Side-chain replacements in a minibinder against an archaeal ASCH domain-containing protein

The target, an ASCH domain-containing protein from a Thermoproteota archaeon, is modelled with this sequence: MGRRKSLRFDKRYVDSILRGEKVTTIRRTTRLKPGDVVNLVAGGEVFGEALVKDVKRVSLSGLTDEEARRDGFESKEGLVKALKRYYGRKVLEEDQLWMIEFQLLGSGDERVEGEEG

The starting binder is a helical miniprotein of 94 residues: NEEKRYKNLEKDVIEEVEKVREELKGKGKSPEKIADNIVAIINEMFLREFGDISTKKAYKRIKKIIKKVAKELSLDKKLKKLMLKNLDEFFKDQ

Computed backbone of the complex, before any changes:
Amino acid sequence: MGRRKSLRFDKRYVDSILRGEKVTTIRRTTRLKPGDVVNLVAGGEVFGEALVKDVKRVSLSGLTDEEARRDGFESKEGLVKALKRYYGRKVLEEDQLWMIEFQLLGSGDERVEGEEG
Amino acid sequence: NEEKRYKNLEKDVIEEVEKVREELKGKGKSPEKIADNIVAIINEMFLREFGDISTKKAYKRIKKIIKKVAKELSLDKKLKKLMLKNLDEFFKDQ
């Protein structure tokens, strides 16, 4: 297959993703489509795999507290602050973002090692 | 280690930028719009990897990534210049 795409996350979000509390990520641009399977990466390491469930256009002004909570923030204010850290004022003035919903797939099962002949 | 993380990031950036550049060129977007999107993607990916984009070290590394991207994807001099200008403006706004 072509090389599997990755979704890169700040390490601070790993635990919330693994707990199922963060089920979306908001990106300025994306090449992901519903049905894609991606590696979840933080700090240069794959920490899981996910199925992309949905990719939809959103605007910064239209984000809601519910959408922020699905993204792992307590409120829209927290989410907007994080987006400003990532993209800066100039890009956010265009007010065009993509919400990627993903479903964590089972992480590695280590039962493959057995005695070999 | 940190150098391996930079190399892995560079590889991922090149792949993402290649796809976005082709898509935006196909949609007839201006070189300025293409540069804005490329630099925003690089900055975002860098910040997500390292957690901090405000330092002189980050600026130098991102500038190096931009130059690598331009070389690997054979970007013309005008587009590369626009990307570097955008990066400078981004860091001035931090």

The site is rich in basic side chains, among them target R8, R27, R28, R31 and K90. The target also offers two aromatic rings, Y86 and Y87, and a loop with accessible backbone at G43 and G44. The binder meets this surface mainly through helices 1 and 2, with further contacts from helix 4. All structures here are predicted, and every effect on binding is a computed judgement of the interface, with no measurement behind it. Each trial modifies the best design so far, called the incumbent, and is compared with it.

Trial 1. R48V shortens an arginine in binder helix 2 that lies against target R8, R27 and Y86, its charge close to that of R27. The modelled interaction is essentially unchanged, and the starting design remains the incumbent. The valine touches target R8, F9 and Y86, while binder N37 loses its hydrogen bond to target R28. Relief from charge repulsion may roughly offset the lost contacts.

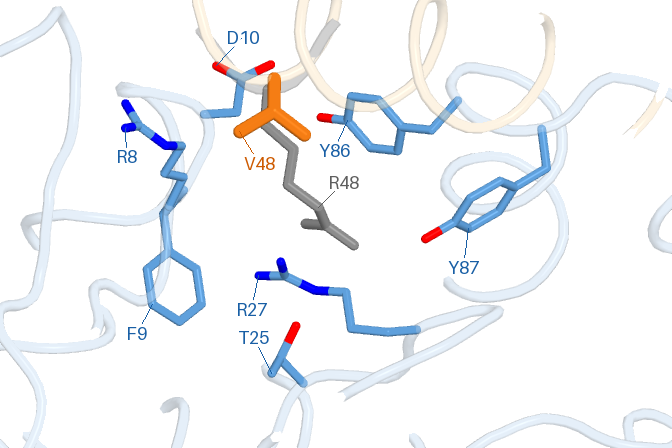
R48V, with the old side chain in gray, the new one in orange and target residues, including R8, F9, R27 and Y86, in blue. Each close-up shows one of several predicted models, with close polar atoms joined by dashes; the discussion ignores those that don't recur across predictions.

Trial 2. R48Q puts a neutral amide in place of the same arginine, beside target R8, R27 and Y86. The modelled interaction gets much weaker, and the binder cannot be placed reliably on the target. Since valine is tolerated, loss of the positive charge is an insufficient explanation; a polar amide may be harder to accommodate here than a small hydrophobic group.

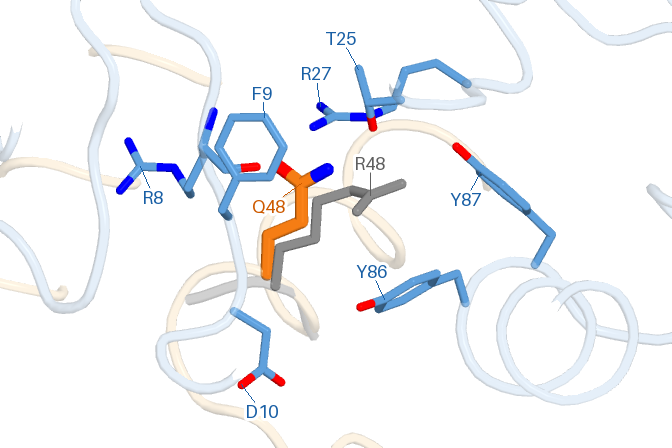
R48Q laid onto the earlier design's pose, near target R8, R27 and Y86.

Trial 3. N37K replaces the helix 2 asparagine that hydrogen-bonds to target R28. The result is a weaker modelled interaction. The lysine still rests against R28, but a hydrogen bond has given way to two neighbouring positive charges, which probably accounts for the decline.

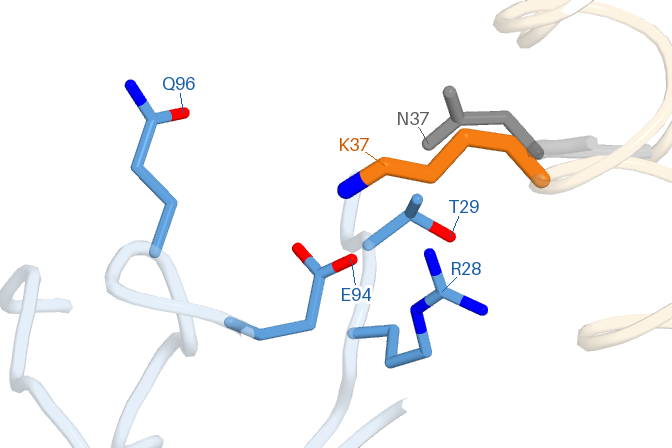
N37K with target R28, T29, E94 and Q96.

Trial 4. N43F introduces an aromatic ring at a helix 2 position that only grazes target Y86. The modelled interaction weakens. The phenylalanine engages Y86 no more than the asparagine does, while binder E16 loses contact with target R31 and binder N37 its hydrogen bond to target R28. The added bulk seems to disturb the interface without contributing useful packing.

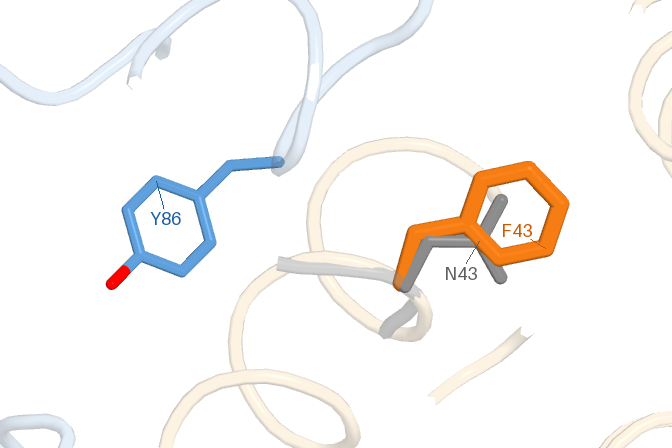
N43F beside target Y86.

Trial 5. T55P replaces a threonine in helix 3 that has no consistent contact with the target. The modelled interaction gets much stronger, and this variant becomes the incumbent. The proline also makes no lasting contact, and both the packing of binder E16 on target R31 and the salt bridge from binder E89 to target K90 disappear, so contacts do not explain the gain. Proline restricts the backbone and often suits the beginning of a helix, so it may stabilise the binder's own fold.

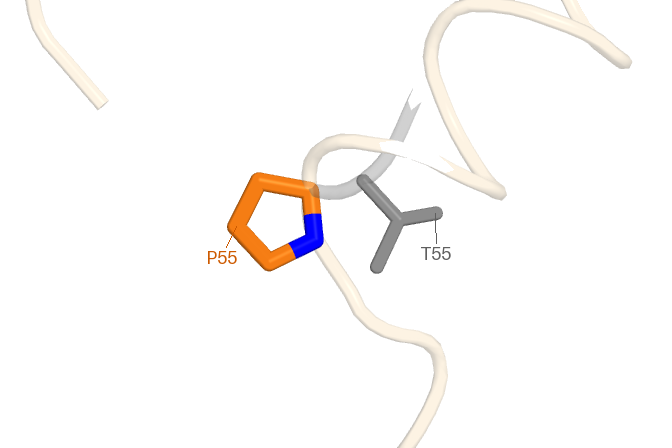
T55P, with no target residue close enough to be drawn.

Trial 6. D93E lengthens an acidic side chain in helix 4 that has no regular partner on the target. The strength of the modelled interaction stays about the same, and the replacement is not retained. The glutamate reaches the backbone of target R89 with a hydrogen bond. Such a bond, near the end of the binder chain, may be worth little when water competes for both partners.

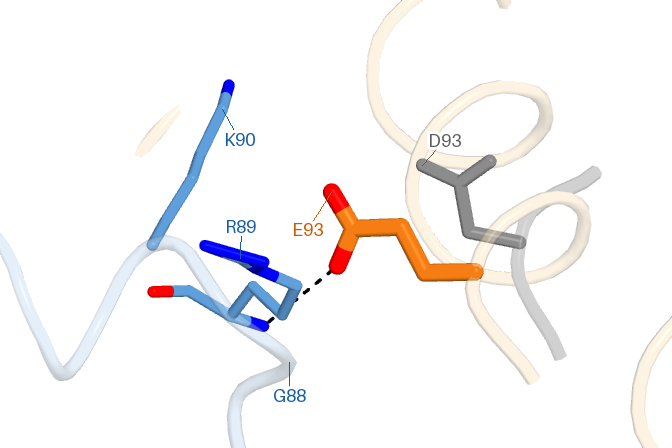
D93E with target G88, R89 and K90.

Trial 7. D36S and I41Q alter helix 2 together, where the aspartate forms salt bridges with target R28 and K90 and the isoleucine lightly touches target T29. The modelled interaction gets weaker. Neither new residue keeps a stable contact with the target. Loss of the salt bridges is a plausible cause, although the two replacements cannot be separated.

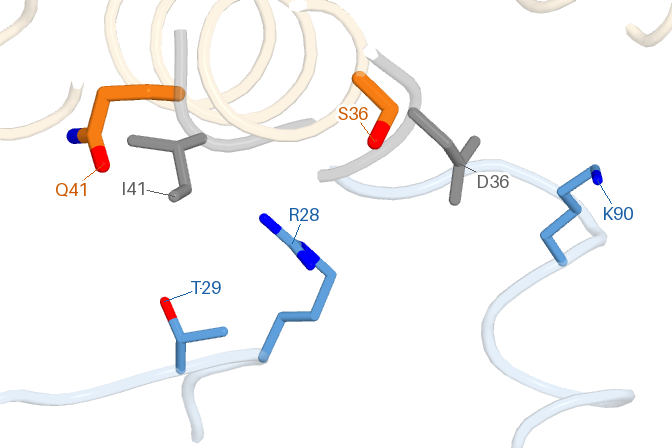
D36S and I41Q with target R28, T29 and K90.

Trial 8. D36A is combined with E49K. Binder D36 pairs with target R28 and K90, while binder E49, also in helix 2, lies against target G43 and hydrogen-bonds to the backbone of G44. A much weaker modelled interaction follows, with no dependable arrangement of the complex. Removing two acids and adding a lysine probably spoils the charge match with this basic site, but the share of each replacement is unknown.

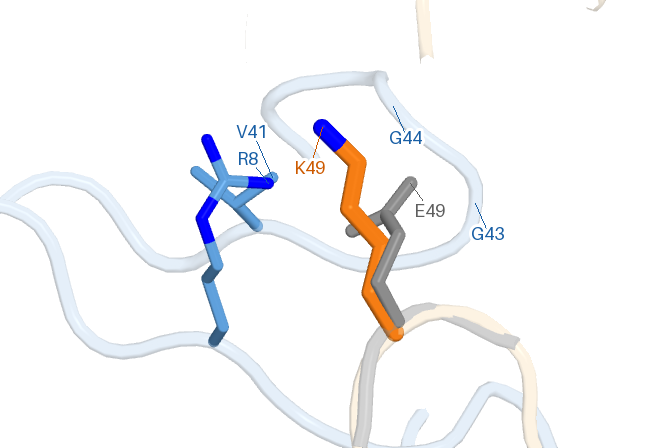
E49K laid onto the earlier design's pose, with target R8, V41, G43 and G44.

Trial 9. L9Q in helix 1 and I41L in helix 2 replace residues in marginal contact with target R8 and T29, respectively. The pair weakens the modelled interaction. Neither new side chain holds on to the target, and binder D36 loses its salt bridge to target R28. New contacts do form: binder N8 meets target G44, and binder R48 and E49 hydrogen-bond to target Y87 and the G43 backbone, respectively. These apparently fail to compensate, and neither replacement can be singled out.

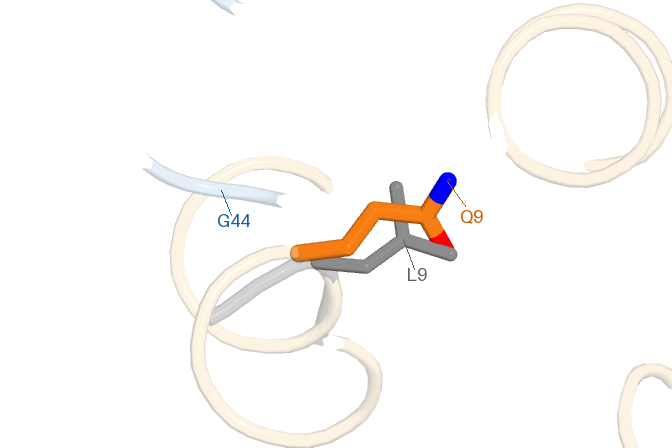
L9Q near target G44, with the old binder laid onto the new pose.

Trial 10. L9H changes only the leucine that brushes target R8. The modelled interaction holds level, leaving the incumbent in place. The histidine has no persistent target contact, while binder D93 comes to rest against target R89. The leucine therefore appears dispensable, which casts some suspicion on I41L in the preceding trial, although histidine and glutamine need not behave alike.

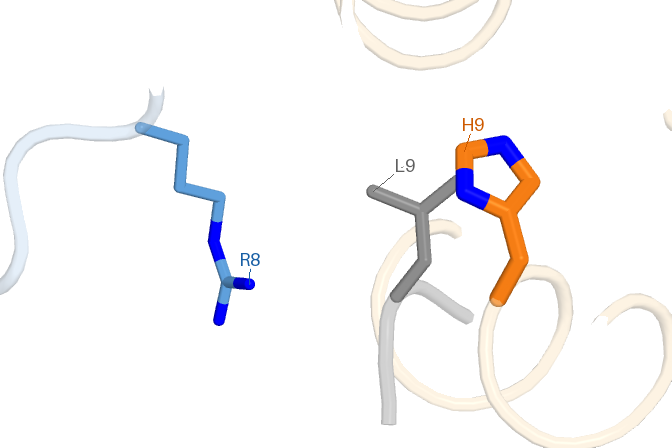
L9H beside target R8.

Trial 11. D36E adds a methylene group to the aspartate that bridges target R28 and K90. The modelled interaction becomes weaker. The glutamate keeps the salt bridge to K90 but loses the one to R28; elsewhere, binder K4 pairs with target E45 and binder E49 hydrogen-bonds to the backbone of target G43. With the charge conserved, the likely issue is geometry, the shorter side chain being better placed to serve both basic partners.

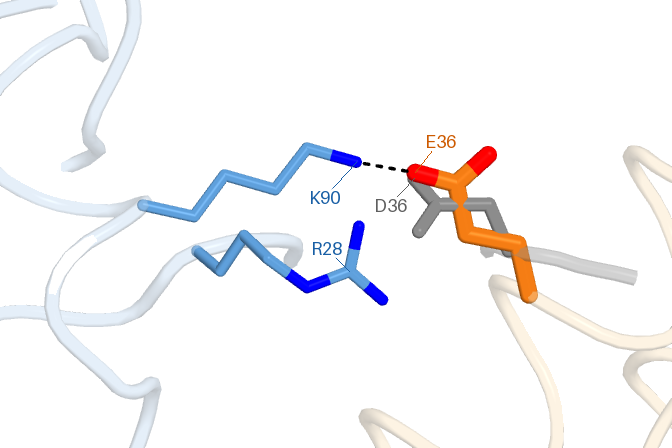
D36E with target R28 and K90.

Trial 12. E44D shortens a helix 2 glutamate that forms a salt bridge with target R27 and both packs against and hydrogen-bonds to target Y87. The modelled interaction strengthens, and D44 joins P55 in the incumbent. The aspartate preserves all these contacts. One helical turn away, binder R48 gains packing against target R8 and gives up a hydrogen bond to the backbone of target I26. The benefit may come from this local adjustment, though the contacts offer no clear explanation.

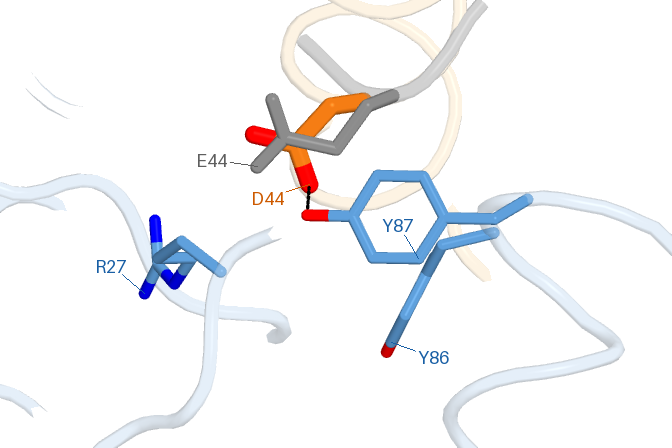
E44D with target R27, Y86 and Y87.

Trial 13. G26A changes a binder loop glycine with no sustained target contact, and R48L replaces the arginine lying against target R8, R27 and Y86. Together they make the modelled interaction much weaker, and the prediction settles on no reliable complex. Leucine may fit the arginine's space poorly, or alanine may strain a loop that needs the flexibility of glycine; the trial does not distinguish the two.

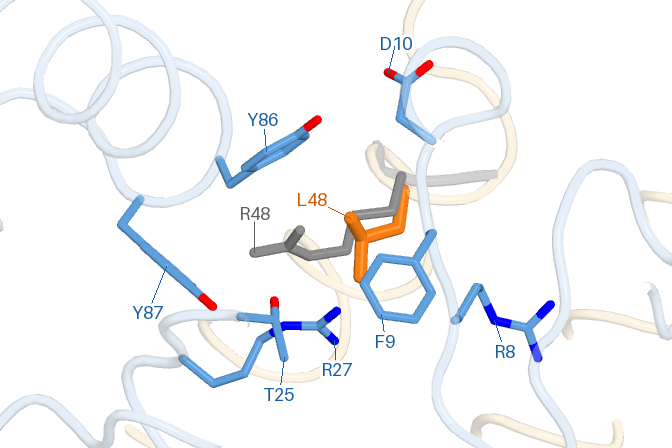
R48L laid onto the earlier design's pose, near target R8, R27 and Y86.

Trial 14. I41D puts a carboxylate in place of the helix 2 isoleucine that skims target T29. The modelled interaction gets far weaker. Yet the aspartate hydrogen-bonds to T29, and the backbone of binder D36 gains a hydrogen bond to target R28, so the new contacts do not account for the loss. Isoleucine may instead support the packing of helix 2, an inference consistent with the declines in the paired trials containing I41Q and I41L.

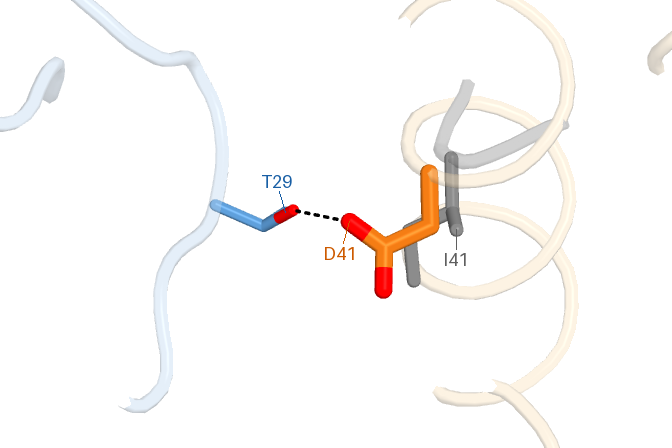
I41D beside target T29.

Trial 15. E49R reverses the charge of a binder residue that, in the incumbent, forms a salt bridge with target R8, touches G43 and hydrogen-bonds to the G44 backbone. The modelled interaction weakens sharply, and no trustworthy binding position emerges. An arginine would be expected to repel R8 and cannot replace a carboxylate as a hydrogen-bond acceptor. The same reasoning fits the earlier variant containing E49K.

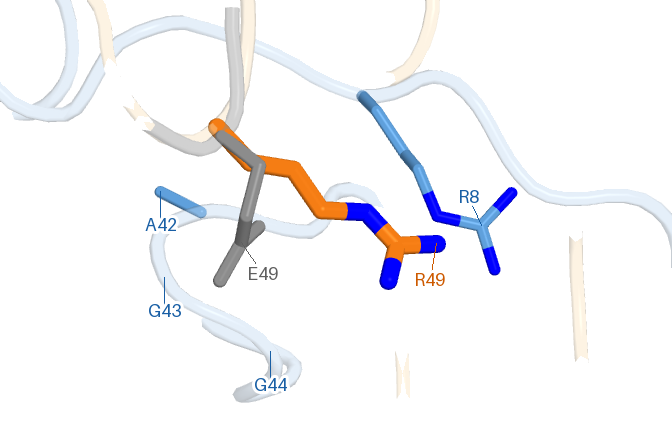
E49R with target R8, A42, G43 and G44.

Trial 16. R48Q is now made in the binder carrying P55 and D44, where the arginine still contacts target R8, R27 and Y86. Once again the modelled interaction is much weaker. The glutamine lies against target F9, D10 and Y86 and hydrogen-bonds to the D10 backbone, while binder M45, N86 and D93 gain contacts with target R8, K90 and R89, respectively. Unlike arginine and valine, glutamine does not pack against target R8, which may matter more than these additions.

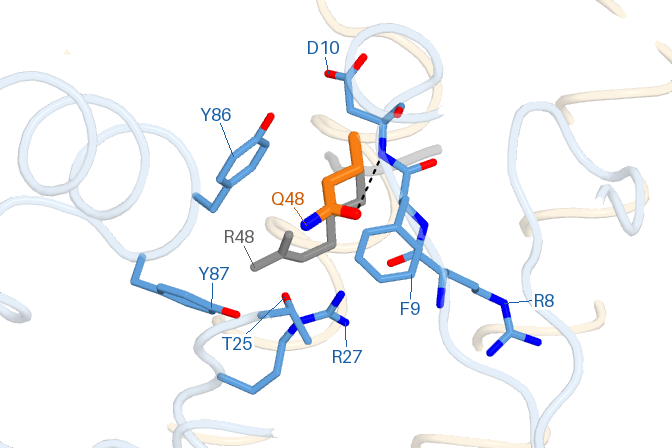
R48Q among target residues including R8, F9, D10 and Y86.

Trial 17. D12S removes a helix 1 carboxylate that forms a salt bridge with target R8. There is no appreciable change in the modelled interaction, and the incumbent stands. The serine makes only glancing contact with R8. This salt bridge seems expendable, perhaps because binder E49 also supplies a negative charge to the same arginine.

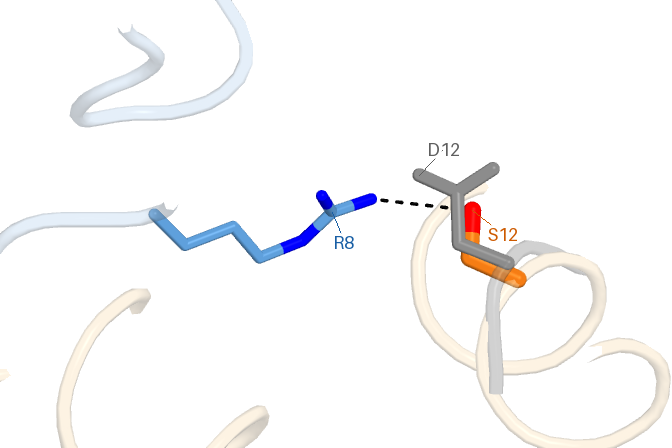
D12S beside target R8.

Trial 18. L47F and R48L replace neighbours in helix 2, of which the leucine rests on target Y86 and the arginine on target R8, R27 and Y86. The modelled interaction gets much weaker, and the binder's placement is too uncertain for contacts to be read. Both variants containing R48L fare poorly, which suggests that leucine is ill suited here. It is never tested alone, however, and the phenylalanine could also crowd Y86.

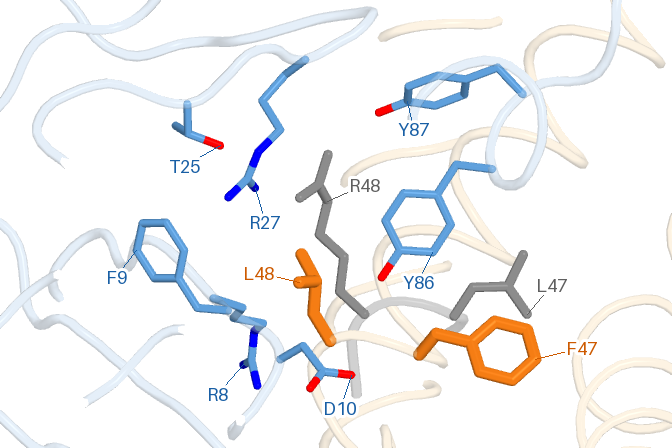
L47F and R48L near target R8, R27, Y86 and Y87.

Trial 19. N37L and D44Q replace two helix 2 residues: an asparagine now in faint contact with target R28 and T29, and the aspartate that pairs with target R27 and packs against and hydrogen-bonds to target Y87. The modelled interaction gets stronger, and both replacements enter the incumbent. The leucine keeps the same faint contacts, while the glutamine retains only the packing against Y87. Elsewhere, binder E23 meets target R31, binder A40 meets target Y87, and binder K33 approaches the like charge of target R28. Leucine and glutamine both favor helices more than the residues they replace, so a steadier helix 2 may outweigh the lost polar bonds, but neither can be credited alone.

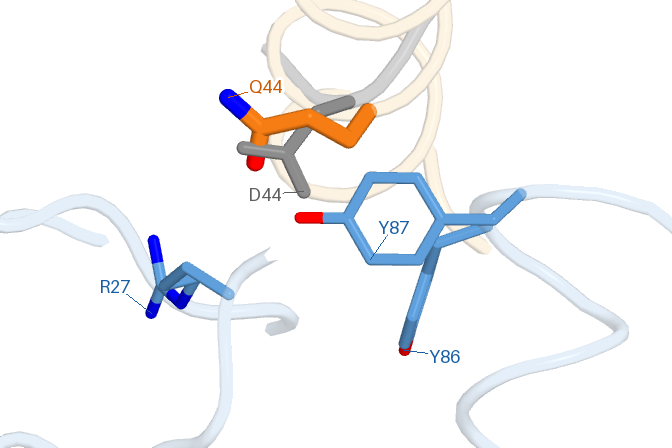
D44Q with target R27, Y86 and Y87.

The best design overall differs from the start by N37L, E44Q (by way of aspartate) and T55P, and its modelled interaction is much stronger. Its sequence is: NEEKRYKNLEKDVIEEVEKVREELKGKGKSPEKIADLIVAIINQMFLREFGDISPKKAYKRIKKIIKKVAKELSLDKKLKKLMLKNLDEFFKDQ

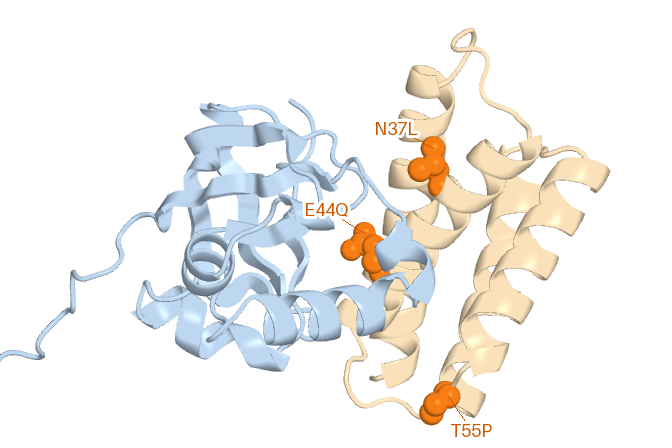
The final complex, with the target in pale blue, the binder in pale orange and the side chains that differ from the start as orange spheres.

Against this target, the predictions favor a binder with well-placed acids on helix 2. Binder position 36 prefers aspartate, which reaches both target R28 and K90, over the longer glutamate. Position 49 suits a glutamate that engages target R8 and the G43–G44 loop. Position 48 is well served by arginine packed against target R8, R27 and Y86, and it tolerates valine in the starting design. Binder A40, Q44, L47 and F90 cover the target's two tyrosines, and position 44 needs no charge, at least alongside L37. Helix 1 lies along target R8 and R31, with some latitude at binder positions 9 and 12.

The predictions also favor proline at binder position 55 and isoleucine at 41, both probably for the sake of the binder's own structure. They disfavor a positive charge at 37 or 49, aspartate at 41, phenylalanine at 43, and glutamine, and possibly leucine, at 48. An extra hydrogen bond or salt bridge is by itself a poor reason to expect tighter binding at this site.